The target is a DUF3572 domain-containing protein from Alphaproteobacteria.

Target sequence: MTRSVETPPGGAAHGLAIQGLSFIAEDMDRLGQFLALSGFGPAELRARAGDPAFLGGVLDFLLSDEALVVAFADWAAVDPASVLALRQKLPGGSIE

Starting nanobody, numbered sequentially along the chain: EVQLVESGGGLVQAGGSLRLSCVASGITIRNNAMAWYRQPPGNERDWVATIIGGWTDYADSVKGRFTVSRDNAKNTLYLQMNSLEPEDTATYYCWDFNYEIWGQGTLVTVSS

Modelled complex:
């Protein structure tokens, strides 16, 4: 019996956000837009990849554009609604 | 079980090359953010290289000499180390940001 992929120790939101960062970093134009909007230089990627607040910002960037979040969800094989739901598990989530 | 296993370390003369491997089992590393660290004898673990999607970055001390890459078909992360120097002597570890796990390490010794 093949074992299912386990939830990462940091939780499903952490894992999804790391995948979000990887998705962004596959396209240098998209990465550039993310860095410009967030005010970070490239060195911040390595320094902050484990930081929950930074990871929340990754999902916020994806959620800011419907076409972008749908593309990410397809790439990650998740429901687009899950991205919004899991964003709320990271610091700075919307209160709605 | 989920684990990372490093290999490819050994004794090498200064100026030489080695390629380290980090094989993942129990997980796929295809989309994971990953890094290499090293711990010189008697010192703290130092960052070496990071790969996130298509983006890579390196510590200044190894830039131009080391290259991080991965082969998704083999579920393996690599570190190509060229122009090795005695100060590169360390135990090298891979790190997976998604699973927050370390490998067991592989020792690299660079003799002058």

All structures and effects on binding are computed rather than measured, and they may be mistaken.

## Candidate 1: F97Y and N98Y

The starting nanobody is the first template. In its CDR3, F97 rests against target A49 and hydrogen-bonds through its backbone to target H14, while N98 lies against target I18. Consider F97Y with N98Y, a pair that tends to worsen predicted binding. No reliable pose emerges, so the new contacts are unknown. Both mutations add bulk beside the target's helices, which may crowd the loop, but their effects cannot be separated.

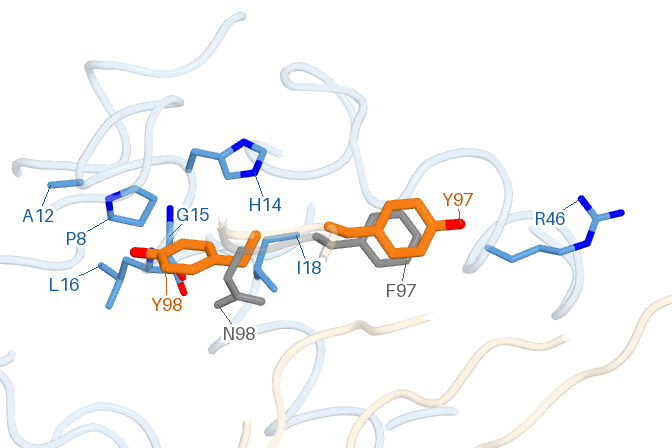
F97Y and N98Y laid onto the template's pose near target H14, G15 and I18, with old side chains gray, new ones orange and target residues blue. In every panel, a dashed line is a polar contact in that particular model; the description keeps to bonds found in a majority of the models.

## Candidate 2: D57G and F97R

D57G removes a CDR2 carboxylate that grazes target R46, and F97R replaces the ring beside target A49 with a positive charge. Against the target, this variant is predicted to be a worse binder than the template. Its placement is uncertain. Arginine would plausibly suit a nonpolar patch less well than phenylalanine, and the lost acid may also matter.

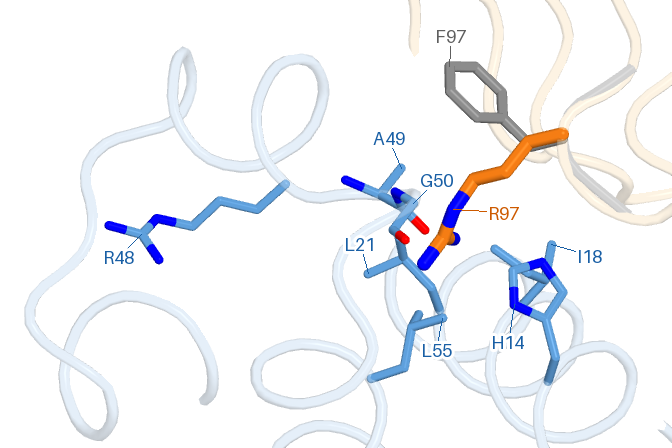
F97R overlaid on the template's pose, with target H14, I18, L21 and A49.

## Candidate 3: N32Q and D57E

N32 in CDR1 makes only marginal contact with target S22, as D57 does with target R46. Following N32Q and D57E, the modelled complex is less stable. Each mutation keeps its functional group and adds one methylene, yet no dependable binding mode remains. The original light contacts do not explain this sensitivity.

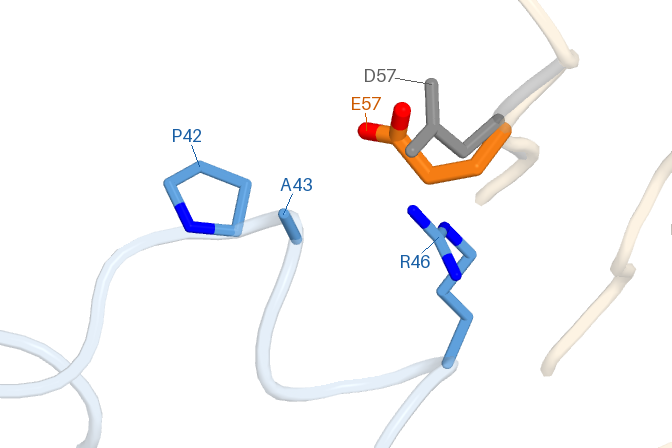
D57E placed on the template's pose beside target P42, A43 and R46.

## Candidate 4: W55F and N98V

W55 in CDR2 spreads across target L31, P42, L45 and R46, and N98 meets target I18. For the variant with W55F and N98V, binding to the target is expected to deteriorate. The nanobody cannot be positioned with confidence. A smaller ring may cover this broad, largely hydrophobic patch less fully, although the branched valine could equally be at fault.

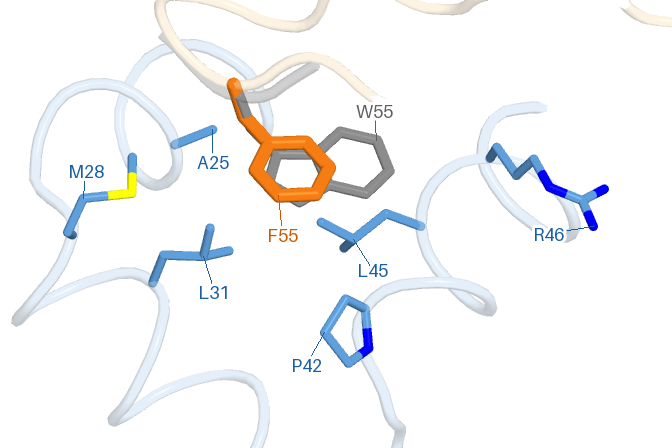
W55F superimposed on the template's pose among target L31, P42, L45 and R46.

## Candidate 5: G53P and E100S

G53 in CDR2 skims target S22, A25 and E26, while E100 in CDR3 brushes target P9, G10 and H14. When it comes to G53P with E100S, predicted binding gets worse, and the pose is unresolved. Proline may forbid a backbone shape that glycine allows, and serine may be too short to reach the target.

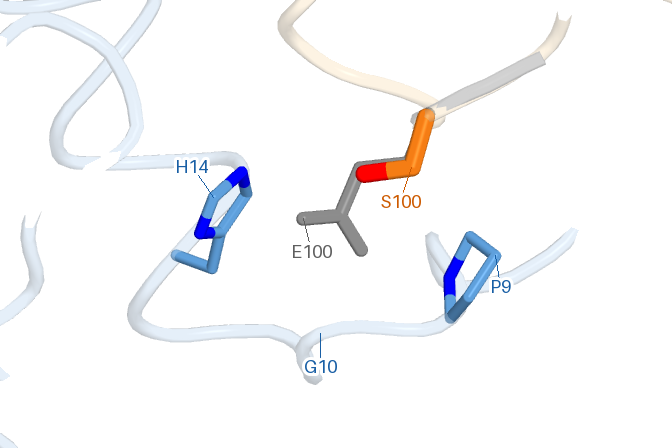
E100S laid onto the template's pose near target P9, G10 and H14.

## Candidate 6: G53N and F97W

Consider G53N, at the glycine bordering target S22, A25 and E26, together with F97W, at the ring on target A49. This combination tends to weaken computed binding and yields no trustworthy pose. Both residues grow, so a shortage of room at either site is a possible cause.

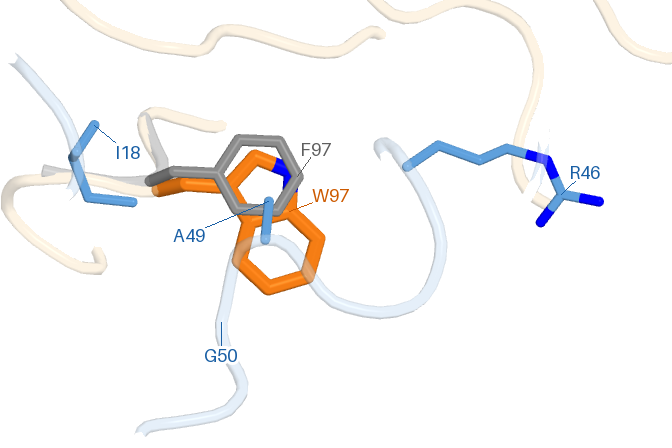
F97W overlaid on the template's pose, with target I18, R46, A49 and G50.

## Candidate 7: G53R and G54S

G53R and G54S replace consecutive CDR2 glycines, the first lightly touching target S22, A25 and E26, the second forming a backbone-to-backbone hydrogen bond with target A25. The variant is modelled as a poorer binder than the template, without a settled orientation. Arginine might be expected to complement target E26, but a side chain at 53 may disturb a turn lying so close to the helix. The serine's share is unknown.

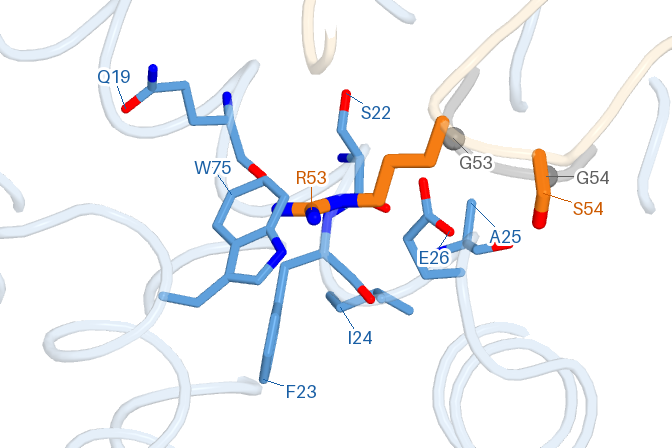
G53R and G54S placed on the template's pose beside target S22, A25 and E26.

## Candidate 8: N31P and F97L

N31 in CDR1 leans on target W75 and makes a backbone hydrogen bond to target S22, while F97 covers target A49. Following N31P and F97L, the complex is predicted to be less stable, and its geometry is uncertain. Proline lacks an amide hydrogen and could distort CDR1. Leucine remains hydrophobic but gives up the flat aromatic face, which may be a further cost.

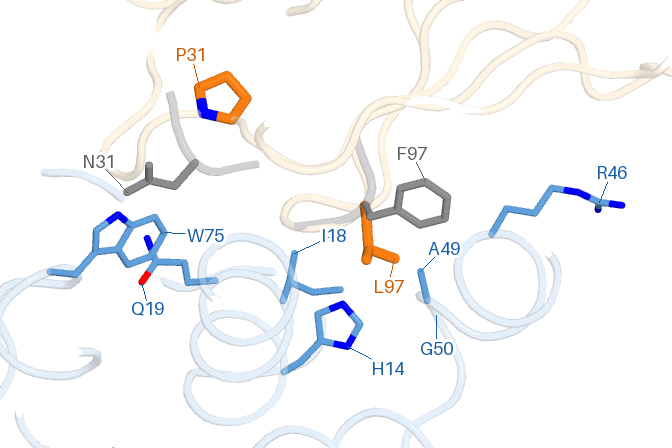
N31P and F97L superimposed on the template's pose near target I18, Q19, A49 and W75.

## Candidate 9: F97R and N98Y

F97R and N98Y now occur together, at the CDR3 residues touching target H14, A49 and I18. For this variant, computed binding probably deteriorates. No credible pose is found, as in each mutation's earlier pairing. A charge on a nonpolar patch and a large ring against the helix both remain plausible explanations.

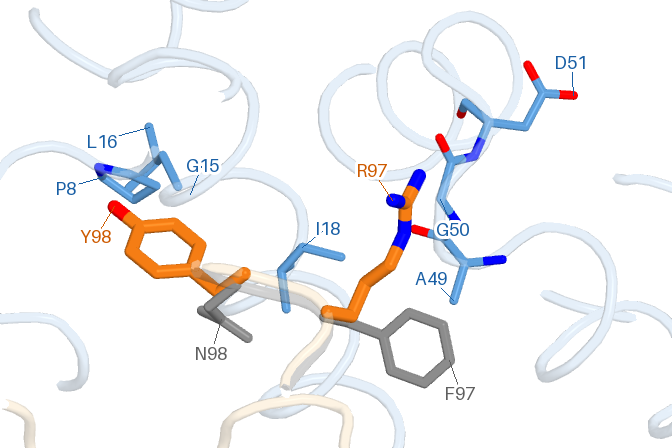
F97R and N98Y laid onto the template's pose, with target G15, I18 and A49.

## Candidate 10: N98G and Y99M

N98 lies against target I18, and Y99 only grazes V5, E6, P8 and P9 in the target's N-terminal loop. When it comes to N98G with Y99M, predicted binding gets much better. G98 sits lightly against target P8, H14, G15 and I18, M99 packs against target P8, and the binder's F97 gains contact with target I18. Removing the side chain at 98 may let CDR3 settle closer to the helix, while flexible methionine may fit the proline better than tyrosine does. Neither is tested alone, and both are carried forward in the new template.

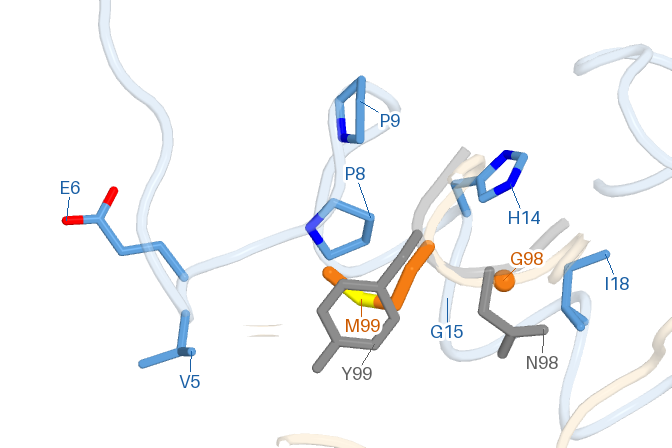
N98G and Y99M beside target V5, P8, H14, G15 and I18.

## Candidate 11: G54R and G98Y

G54 holds the backbone hydrogen bond to target A25, and G98 skims target P8, H14, G15 and I18. Consider G54R with G98Y, a pair that tends to worsen predicted binding greatly. R54 keeps the bond and adds contact with target E26, Y98 presses on target P8, G15, I18 and Q19, and the pose shifts. The tyrosine may gain its contacts by displacing the nanobody, so more contact need not mean a better fit.

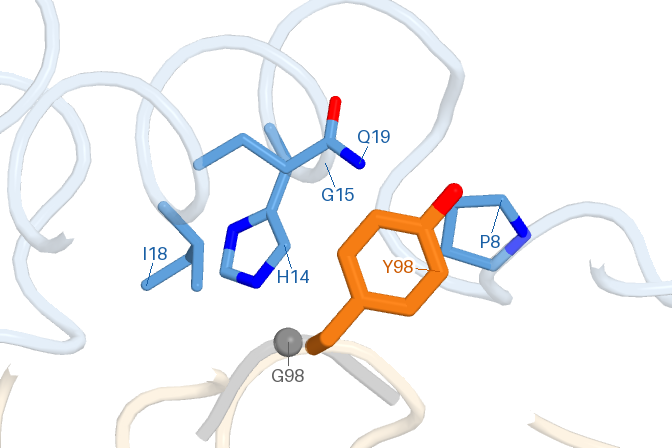
G98Y among target P8, H14, G15, I18 and Q19.

## Candidate 12: G54A and G98N

G54A adds a methyl group to the residue bonded to target A25, and G98N restores the original asparagine where glycine brushes target G15 and I18. This variant is predicted to be a far worse binder than the template. A54 retains the bond and touches target E26, and N98 regains target I18, but the binder's E100 loses its packing on target H14. That loss suggests a side chain at 98 holds CDR3 away from the helix, although A54 may contribute to the decline.

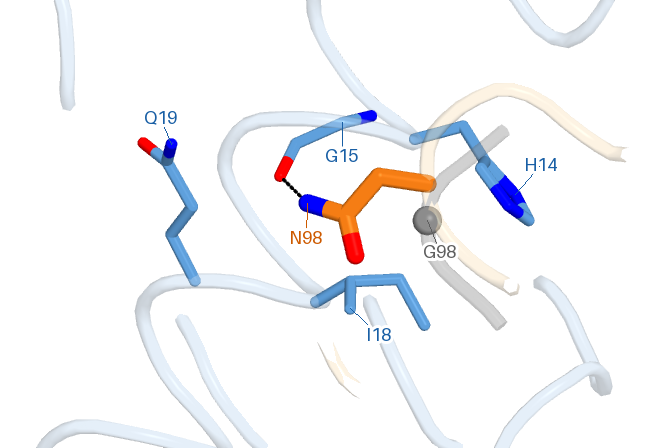
G98N next to target H14, G15, I18 and Q19.

## Candidate 13: G98Q and I101M

G98 lies close to target H14, G15 and I18, whereas I101 has no consistent target contact. Following G98Q and I101M, the computed complex is much less stable and has no reliable pose. Glutamine is the likelier cause, since it adds bulk where the loop appears to have little room.

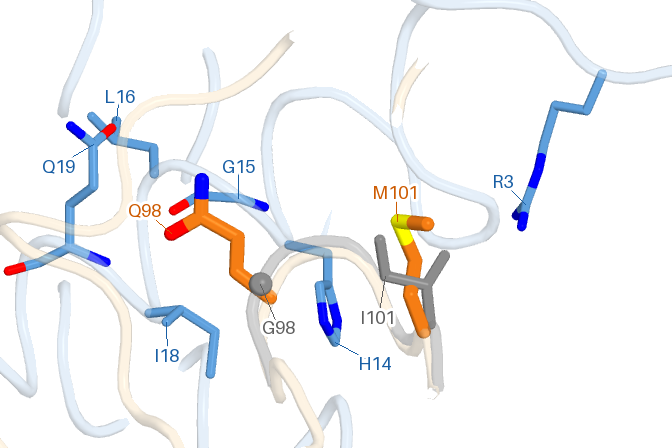
G98Q and I101M overlaid on the template's pose, with target R3, H14, G15 and I18.

## Candidate 14: A33Y and M99Y

A33 in CDR1 just reaches target I18 and S22, and M99 rests on target P8. For the variant with A33Y and M99Y, binding is expected to deteriorate sharply. Its placement is unresolved. A tyrosine may not fit in the space alanine occupies beside the helix, and the reversion at 99 may forfeit the methionine's packing.

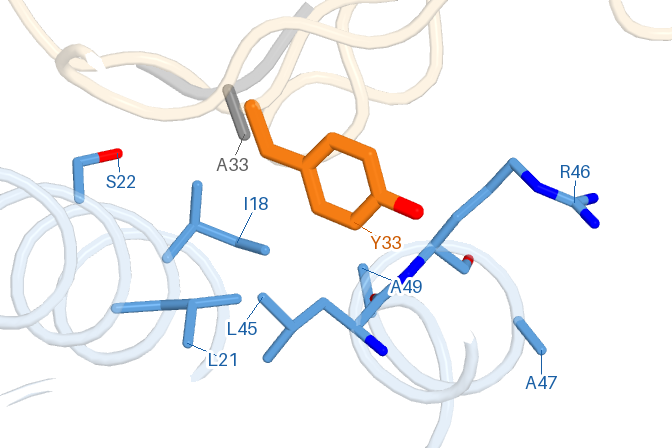
A33Y placed on the template's pose near target I18, L21, S22 and L45.

## Candidate 15: N32S and G54R

N32 grazes target Q19 and S22, and G54 is bonded through its backbone to target A25. When it comes to N32S with G54R, predicted binding gets better. S32 forms a backbone hydrogen bond to target S22. R54 preserves the bond to target A25, lies along target E26 and hydrogen-bonds to that residue's backbone. Elsewhere, the binder's E1 meets target S4, while its E100 backbone and I101 engage target R3.

The smaller serine may let CDR1 approach the helix, and arginine offers reach and hydrogen-bond donors, though the credit cannot be divided. The presence of R54 here also points to Y98 as the likelier problem in candidate 11. Both mutations join the template.

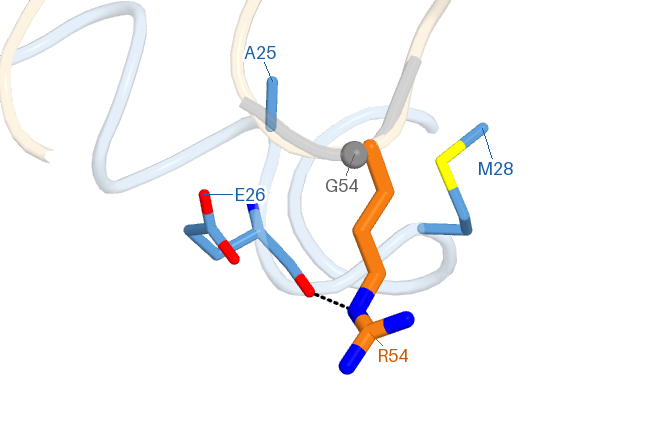
G54R beside target A25, E26 and M28.

## Candidate 16: G98V and M99N

G98 still skims target P8, H14, G15 and I18, and M99 now lies across target V5, T7 and P8. Consider G98V with M99N, a pair that tends to weaken modelled binding severely. No dependable pose remains. Valine may crowd the helix, while short, polar asparagine is probably a poor substitute for methionine on a mostly nonpolar surface.

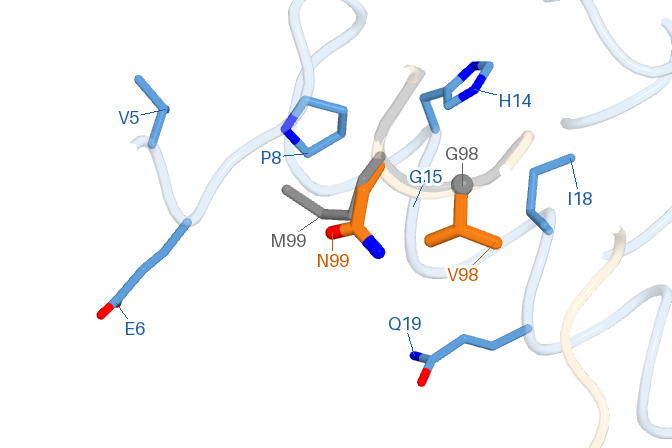
G98V and M99N superimposed on the template's pose near target V5, P8, G15 and I18.

## Candidate 17: S32R and G98R

S32R and G98R put long, charged side chains at the residue hydrogen-bonded to target S22 and at the glycine facing target G15 and I18. The variant is predicted to bind far worse than the template and cannot be placed with confidence. Both sites lie against the same helix, and either may be too confined for arginine.

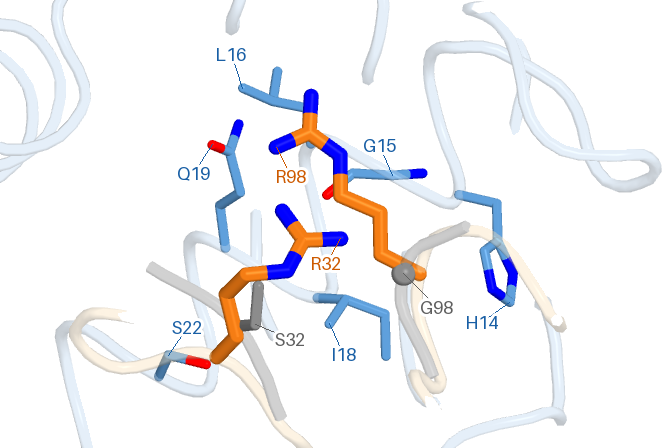
S32R and G98R laid onto the template's pose, with target G15, I18, Q19 and S22.

## The resulting design and what the target favors

The best design overall is candidate 15, which carries N32S, G54R, N98G and Y99M. It is predicted to bind far better than the starting nanobody, and its interface is modelled with confidence.

Final sequence: EVQLVESGGGLVQAGGSLRLSCVASGITIRNSAMAWYRQPPGNERDWVATIIGRWTDYADSVKGRFTVSRDNAKNTLYLQMNSLEPEDTATYYCWDFGMEIWGQGTLVTVSS

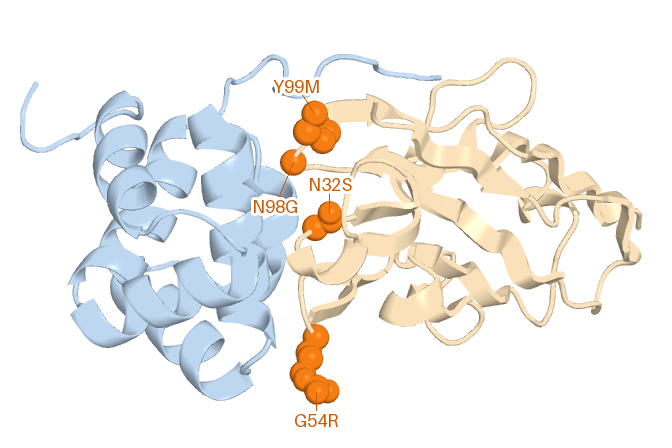
The final complex, with the target pale blue, the binder pale orange and side chains that differ from the start as orange spheres.

The predictions favor small binder residues along the target helix from H14 to E26. The clearest case is glycine at 98, since every candidate that replaces it fares much worse. Serine at 32, alanine at 33 and glycine at 53 fit the same picture. Backbone hydrogen bonds secure this stretch, from binder N31 and S32 to target S22, from R54 to target A25, and from F97 to target H14. Position 54 has room for arginine, which lies along target E26, and the binder's framework R70 forms a salt bridge with that glutamate.

Around this helix, the predictions favor hydrophobic packing: binder F97 on target I18 and A49, I52 on target L21 and A25, W55 on target L31, P42 and L45, and W47 on target R46. Binder R30 and N31 cover target W75. The target's N-terminal loop appears to suit a flexible, nonpolar methionine at 99, with further contacts from binder E100, I101 and the first three residues.

The predictions discourage bulk at binder positions 32, 33, 53 and 98, proline at 31 or 53, and replacement of W55, D57, F97 or M99. Because every mutation is tested in a pair, these preferences are inferences, firmest where the same pattern recurs with different partners.